The target was the FlgD/Vpr Ig-like domain-containing protein from a candidate division KSB1 bacterium.

Target sequence: MARRLHDPGDLPKSFDDEEVISDQSPVTSYELSQNYPNPFNPSTTISFQLPVISEVLLSIFNTNGQLVKKLAAGEMGPGRHNLVWDATDARGQRVASGVYLYVLKAGDPSAGSGRGFTAQRKLVLMK

Starting minibinder sequence: PLISPEMRENAKNFYNYFKDLPKEQLKELFSELFKLNVDSPEQYEAAMRLFEEIIEEGAEEEAQ

A model of the two together, with the target as the first chain:
Amino acid sequence: MARRLHDPGDLPKSFDDEEVISDQSPVTSYELSQNYPNPFNPSTTISFQLPVISEVLLSIFNTNGQLVKKLAAGEMGPGRHNLVWDATDARGQRVASGVYLYVLKAGDPSAGSGRGFTAQRKLVLMK
Amino acid sequence: PLISPEMRENAKNFYNYFKDLPKEQLKELFSELFKLNVDSPEQYEAAMRLFEEIIEEGAEEEAQ
């Protein structure tokens, strides 16, 4: 019986532009965003988007090809995710200033490998 | 030598970390990273040849 209001008069007051209903739709694509801030010190936020529940691996490498840290590993739900990297390696030691690569590998756990999404971006640490 | 033992070891670890990816994606990732750290075209070519050899060795081991 009780319908919560669908009344136009209850629209958010901080809304200056046309109301966008895009938040009614699920996220529809994989995406890896540029980290922010960049360059950074002492930490940066890496953001990505999953359209469905996915097996995720987000990893940071130095320019010598060495793994620095796994920021995420395992199943993650759909939507937007934000992870913070504090410029430490897996042992908790701070790394040198310079360029690093972060790589997102994500895929449907039921679809198997070969159908995943892979993307990469560079970030710059300036201590 | 153009490829140090450390560079060879790092390339092997990089392959093992991403070995589920298609061969061409693996090569692209390695190329993107290694381009930032090469001193010469000859070193780049040597690194890419090394990485392709690593991919082929890994594929043969999984087939056994």
């Amino acid at each position: 019986m009780a319908r919560r209001l669908h009344d136009p008069g209850d629209l958010p007051k901080s809304f200056d532009d046309e109301e966008v209903i895009s938040d009614q739709s699920p996220v529809t694509s994989y995406e890896l965003s540029q980290n922010y801030p960049n360059p950074f010190n002492p930490s940066t936020t890496i953001s990505f988007q999953l359209p469905v529940i996915s097996e995720v691996l987000l990893s940071i490498f130095n320019t010598n090809g060495q793994l620095v840290k796994k920021l995420a590993a395992g199943e993650m739900g759909p939507g937007r995710h934000n992870l913070v990297w504090d410029a430490t390696d897996a042992r908790g030691q701070r790394v040198a200033s310079g360029v690093y690569l972060y790589v997102l590998k994500a895929g449907d756990p039921s679809a198997g490998s070969g159908r995943g999404f892979t993307a990469q971006r560079k970030l710059v640490l300036m201590k | 030598p153009l490829i140090s033992p450390e560079m060879r070891e790092n390339a092997k670890n990089f392959y093992n970390y991403f070995k589920d990816l298609p061969k061409e994606q693996l090569k692209e990732l390695f190329s993107e990273l290694f381009k930032l750290n090469v001193d010469s075209p000859e070193q780049y070519e040597a690194a890419m040849r090394l990485f392709e050899e690593i991919i082929e060795e890994g594929a043969e081991e999984e087939a056994q």

All structures and outcomes here were computed rather than measured, with a model's score for the interface standing in for binding.

## Variant 1: positions 36 and 37

With glutamate in place of Leu36 and arginine in place of Asn37, both in the binder's second helix, the score was essentially unchanged. Glu36 kept leucine's contacts with the target's Thr63 and Lys122, reached Val99 and formed a salt bridge with the lysine. Arg37 lay against target Thr63 and Asn64 but lost asparagine's hydrogen bonds to them. Gain and loss may have cancelled, and the starting sequence remained the working design.

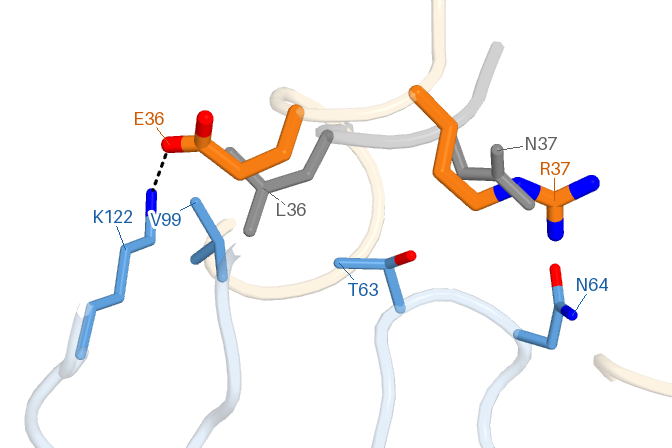
Glutamate in place of Leu36 and arginine in place of Asn37 near target Thr63, Asn64, Val99 and Lys122, with old side chains gray, new ones orange and target residues blue. In every panel, a dashed line is a polar contact in that particular model; the discussion ignores those that don't recur across predictions.

## Variant 2: positions 6 and 33

Glutamine in place of Glu6 and serine in place of Leu33 gave an inferior score, with no dependable placement of the binder. Glu6 had made no lasting target contact, whereas Leu33 had rested on the target's Thr63, Gly65 and Leu101. A small polar serine would leave that patch poorly covered, making it the likelier cause.

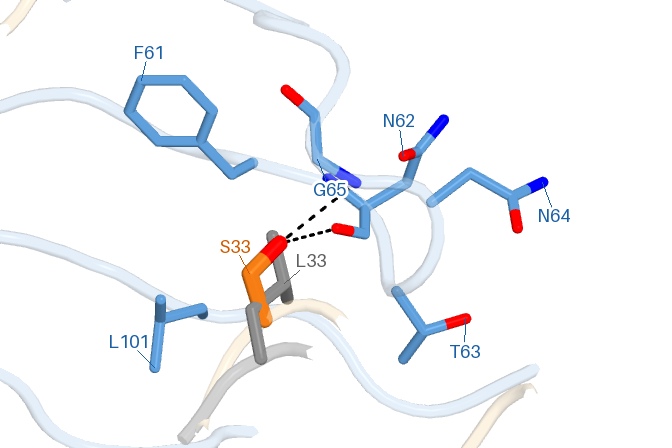
Serine in place of Leu33, beside target Thr63, Gly65 and Leu101.

## Variant 3: positions 10 and 20

When leucine was put in place of both Asn10 and Asp20, the modelled interface deteriorated sharply and the docking became uncertain. Asn10, in the first helix, had hydrogen-bonded to the backbone of target Asn64 and touched Gln66. Asp20, in the following loop, had paired with target Lys105. Leucine's side chain can make neither polar interaction, so either loss could have mattered.

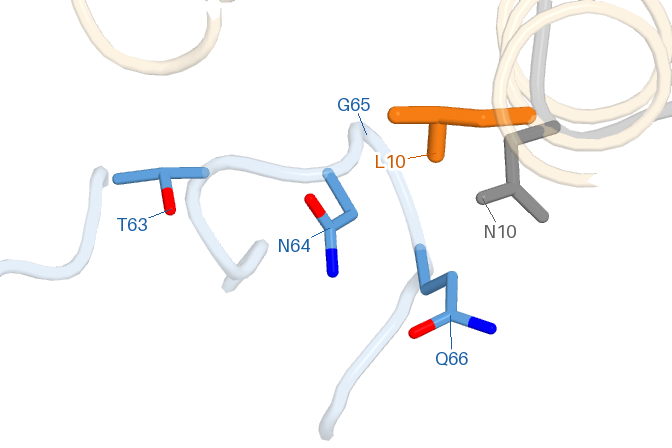
Leucine in place of Asn10 near target Asn64 and Gln66, with the variant laid onto the earlier design's pose.

## Variant 4: positions 17 and 18

The variant with leucine in place of Tyr17 and glutamate in place of Phe18 was inferior by the score and had no reliable binding mode. Tyr17 had spread across the target's Leu57, Ser59, Phe61, Leu67 and Lys70, hydrogen-bonding to the serine, while Phe18 had covered target Phe61 and Val103. Removing both rings and bringing a charge to this largely hydrophobic strand surface probably cost too much packing.

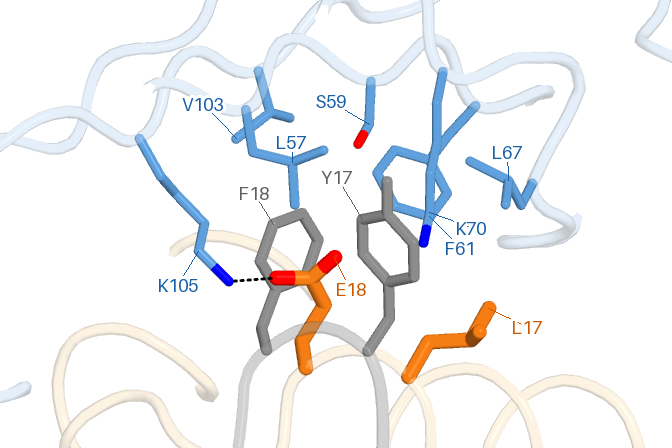
Leucine in place of Tyr17 and glutamate in place of Phe18, near target Leu57, Ser59, Phe61 and Val103.

## Variant 5: positions 18 and 37

Tryptophan in place of Phe18, together with arginine in place of Asn37, improved the modelled interface. The larger ring kept the target's Phe61 and Val103 and extended to Leu57 and Lys105, although binder Asp20 lost its salt bridge to that lysine. Arg37 touched target Thr63 and Asn64, this time hydrogen-bonding to the latter. Broader aromatic coverage was the plausible gain, though it was not tested alone. Both mutations entered the working design.

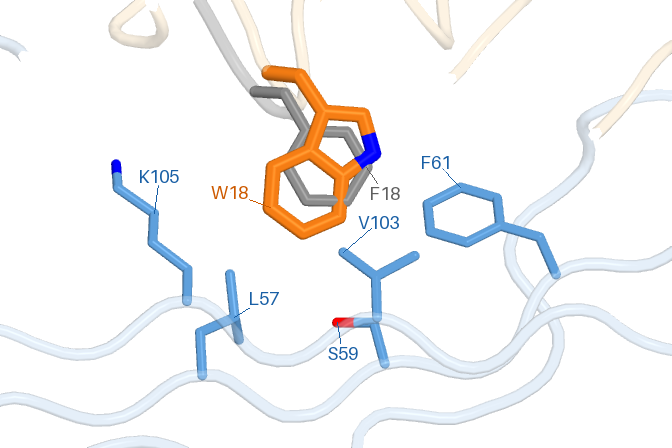
Tryptophan in place of Phe18, among target Leu57, Phe61, Val103 and Lys105.

## Variant 6: positions 14 and 29

Next came tryptophan in place of Phe14 and glutamate in place of Leu29, which proved far inferior by the score. The model could not settle on a complex. Phe14 had sat against the target's Phe61 and Gly65, where a larger ring may not fit. Leu29 had lain on target Val103 and Gln120, and a carboxylate would be a poor partner for the valine.

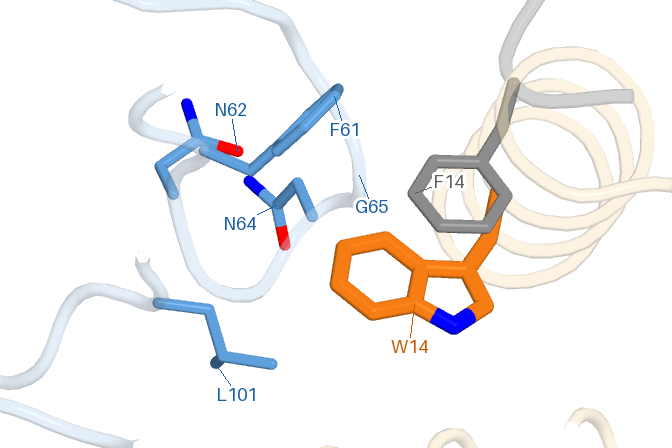
Tryptophan in place of Phe14, near target Phe61 and Gly65.

## Variant 7: positions 6 and 14

Lysine in place of Glu6 and leucine in place of Phe14 caused a steep deterioration of the modelled interface, leaving the binder's position unresolved. Glu6 had only grazed target Gln66, so suspicion fell mainly on position 14. Leucine is hydrophobic too, but lacks the flat face that phenylalanine had presented to the target's Phe61 and Gly65.

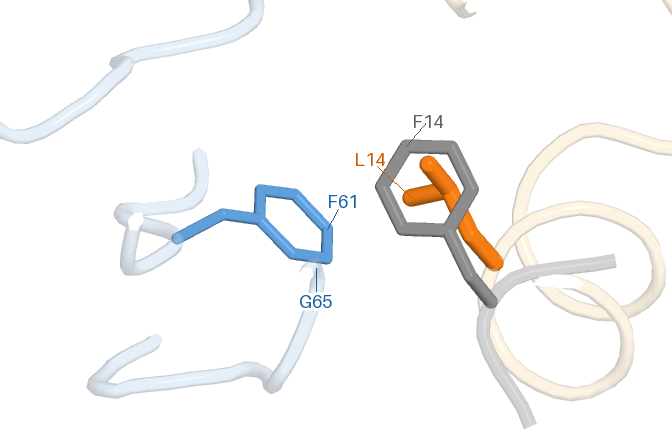
Leucine in place of Phe14, beside target Phe61 and Gly65.

## Variant 8: positions 28 and 36

Putting leucine in place of Glu28 and phenylalanine in place of Leu36 left the score about level. Either residue at position 28 merely brushed target Gln120. Phe36 kept the target's Val99 and Lys122 but gave up Thr63, so the added bulk apparently bought nothing. Neither mutation was kept.

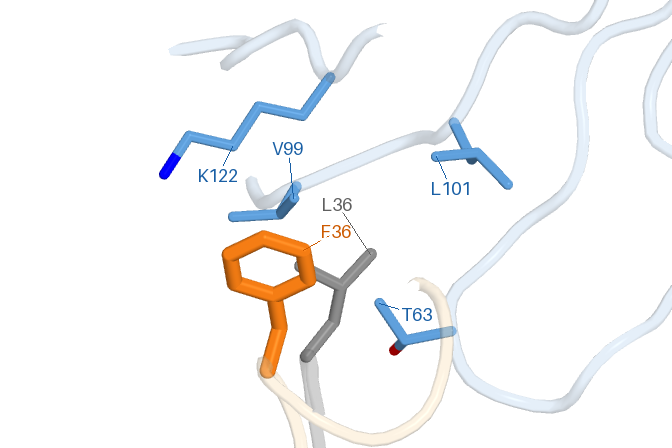
Phenylalanine in place of Leu36, near target Thr63, Val99 and Lys122.

## Variant 9: positions 18 and 36

With glutamine in place of Trp18 and serine in place of Leu36, the design was much inferior by the score and could not be docked with confidence. Trp18 had covered the target's Leu57, Phe61, Val103 and Lys105, and Leu36 its Thr63, Val99 and Lys122. Smaller polar side chains presumably stripped packing from both helices at once.

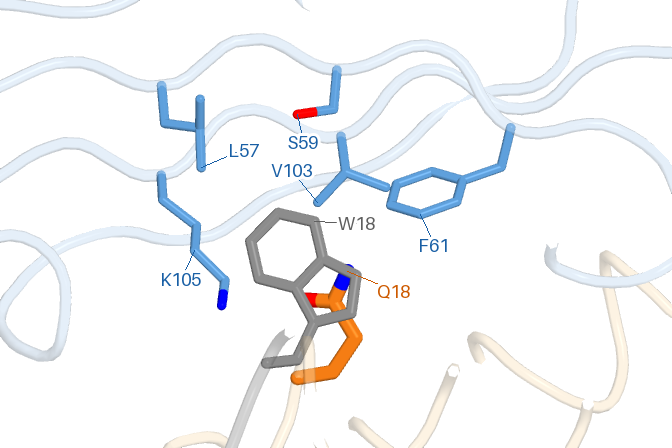
Glutamine in place of Trp18, facing target Leu57, Phe61, Val103 and Lys105.

## Variant 10: positions 14 and 32

The modelled interface deteriorated badly with leucine in place of Phe14 and threonine in place of Glu32, and no trustworthy arrangement emerged. In this working design, Glu32 had only skimmed the target's Gln120 and Lys122. Leu14 had now given the same result with two different companions, which pointed to the loss of the ring against target Phe61 and Gly65.

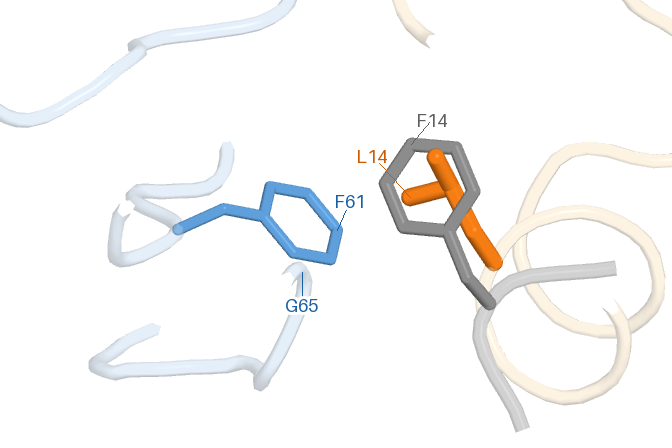
Leucine in place of Phe14, with target Phe61 and Gly65.

## Variant 11: positions 36 and 61

Glutamate in place of Leu36 and alanine in place of the binder's Glu61 made a design that was superior by the score. Glu36 preserved the contacts with target Thr63, Val99 and Lys122 and added a salt bridge to the lysine. Binder Glu32 also gained a backbone hydrogen bond with Lys122, while binder Gln25 stopped packing against target Thr118. Position 61, in the third helix, had no steady target contact before or after.

The salt bridge was the visible explanation, but it had also formed in variant 1 without a net gain, so the other mutations present may have mattered. Both changes joined the working design.

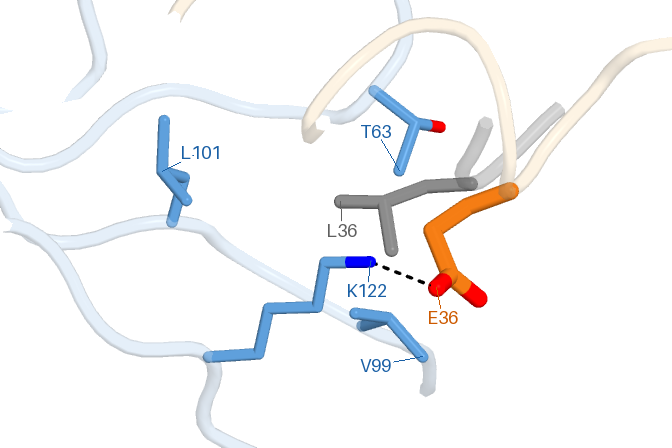
Glutamate in place of Leu36, beside target Thr63, Val99 and Lys122.

## Variant 12: positions 18 and 25

Asparagine in place of Trp18 and glutamate in place of Gln25 were far inferior by the score. Tryptophan's contacts with the target's Leu57, Ser59, Phe61, Val103 and Lys105 shrank to a hydrogen bond with Lys105. Glu25 scarcely reached target Thr118, to which glutamine had hydrogen-bonded. Binder Tyr17 and Asp20 picked up polar interactions with Lys105, but these seemed a poor substitute for broad hydrophobic packing.

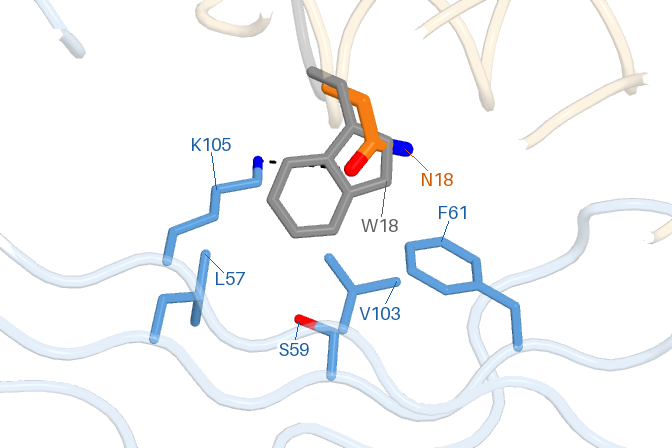
Asparagine in place of Trp18, near target Leu57, Phe61, Val103 and Lys105.

## Variant 13: positions 17 and 32

Phenylalanine in place of Tyr17, paired with threonine in place of Glu32, led to a severe deterioration of the modelled interface and an uncertain binding mode. Phenylalanine lacks the hydroxyl needed for tyrosine's hydrogen bond to target Ser59. Threonine is short and uncharged, so it could not reproduce the salt bridge that Glu32 was now making with target Lys122. The two effects could not be separated.

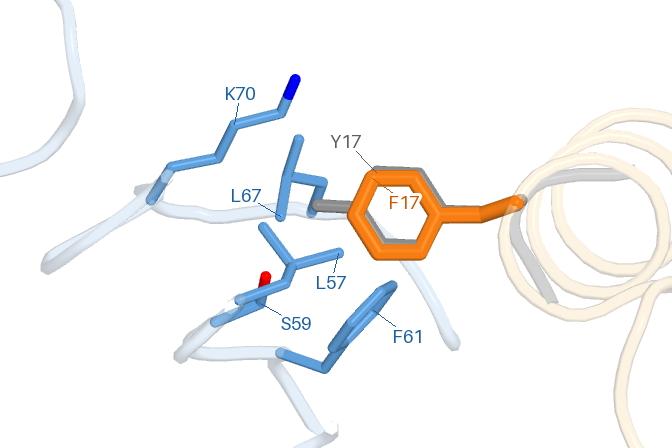
Phenylalanine in place of Tyr17, near target Leu57, Ser59, Phe61, Leu67 and Lys70.

## Variant 14: positions 14 and 36

Combining leucine in place of Phe14 with histidine in place of Glu36 gave a greatly inferior score and no convincing complex. Histidine would give up the salt bridge to target Lys122, but uncharged leucine and phenylalanine had both been tolerated at position 36. Losing the ring that faced target Phe61 was again the stronger suspect.

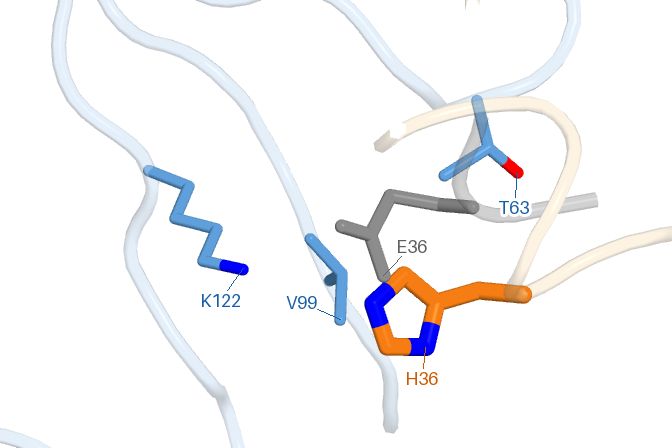
Histidine in place of Glu36, near target Thr63, Val99 and Lys122.

## Variant 15: positions 14 and 28

With tyrosine in place of Phe14 and methionine in place of Glu28, the modelled interface deteriorated markedly, and the binder found no clear seat. Glu28 had hardly met target Gln120 and had been replaced harmlessly in variant 8. Tyrosine adds only a hydroxyl, which suggested that the site by the target's Phe61 and Gly65 was selective for both shape and a nonpolar ring.

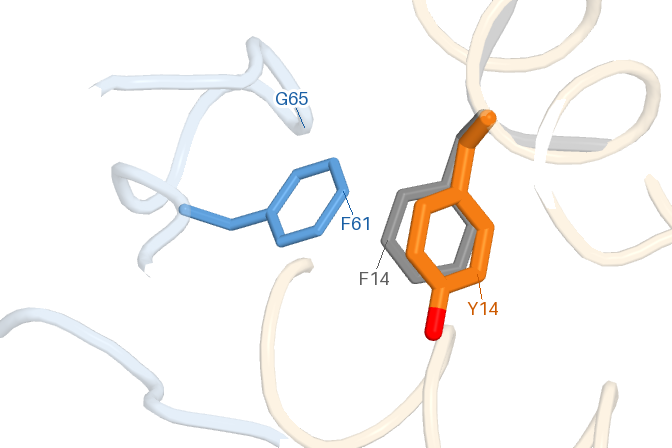
Tyrosine in place of Phe14 near target Phe61 and Gly65, with the variant superimposed on the earlier design's pose.

## Variant 16: positions 10 and 32

Methionine in place of Asn10 and valine in place of Glu32 produced a far inferior score, with the docking again in doubt. Asn10 had hydrogen-bonded to the backbone of target Asn64, and Glu32 had held target Lys122 through packing, a backbone hydrogen bond and a salt bridge. Both sites appeared to need polar side chains, although either mutation might have accounted for the result.

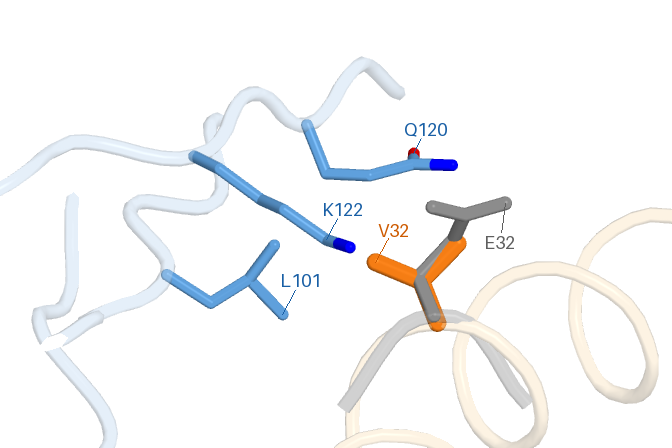
Valine in place of Glu32, near target Leu101, Gln120 and Lys122.

## Variant 17: positions 34 and 38

Methionine in place of Phe34 and alanine in place of Val38 improved the modelled interface greatly. Neither original residue, in the second helix and the loop after it, had steadily touched the target. Met34 just brushed target Thr63, Ala38 stayed clear, and binder Arg37 lost its packing against target Asn64. The contacts did not explain the gain, which might have come from the binder's own packing. This became the working design.

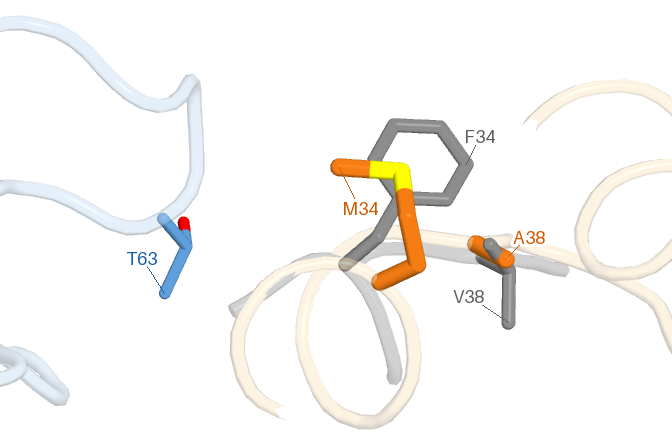
Methionine in place of Phe34 and alanine in place of Val38, shown with target Thr63.

## Variant 18: positions 14 and 29

Tyrosine in place of Phe14 with phenylalanine in place of Leu29 was much inferior by the score and yielded no reliable placement. A ring at position 29 might have crowded the target's Val103 and Gln120, where leucine had rested. However, every replacement of Phe14 had fared this way, so disturbing its fit against target Phe61 and Gly65 could have been enough.

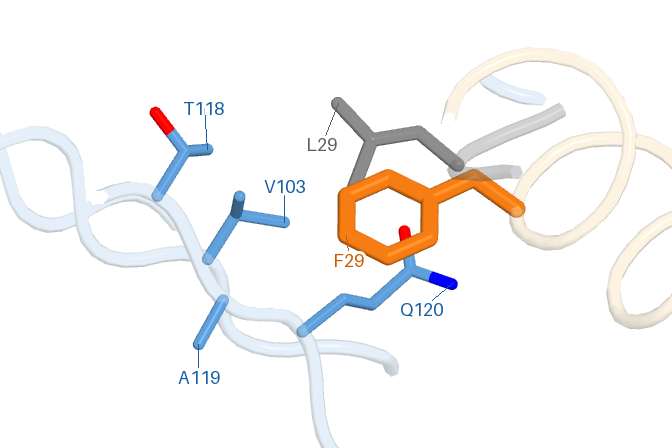
Phenylalanine in place of Leu29, near target Val103, Thr118 and Gln120.

## The resulting design and the target's preferences

The best design was variant 17, far superior to the start by the score and with a confidently predicted interface. It carried Trp18, Met34, Glu36, Arg37, Ala38 and Ala61.

Final sequence: PLISPEMRENAKNFYNYWKDLPKEQLKELFSELMKERADSPEQYEAAMRLFEEIIEEGAEAEAQ

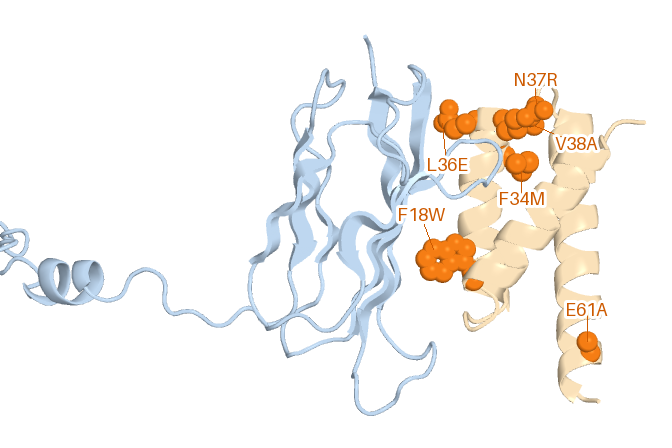
The whole final complex, with the target pale blue, the binder pale orange and side chains that differ from the start as orange spheres.

The predictions favored three aromatic residues on the binder's first helix, gathered around target Phe61. These were phenylalanine at 14, tyrosine at 17 with its hydrogen bond to target Ser59, and tryptophan at 18 reaching from target Leu57 to Lys105. Nearby, asparagine at 10 supplied a hydrogen bond to the backbone of target Asn64.

On the second helix, they favored leucines at 29 and 33 over the target's Val103 and Leu101, and glutamates at 32 and 36 paired with its Lys122, though 36 also accepted large hydrophobic residues. Binder Gln25 and Arg37 added hydrogen bonds to target Thr118 and Asn64. Methionine at 34 and alanine at 38 were favored as a pair, despite almost no target contact.

Since mutations always came in pairs, single-position preferences remained inferences. The predictions argued most consistently against replacing Phe14, even with a close relative. They also disfavored polar replacements at 18 and, less certainly, removing the hydrogen-bonding or charged groups at 10, 17 and 32 or the leucines at 29 and 33.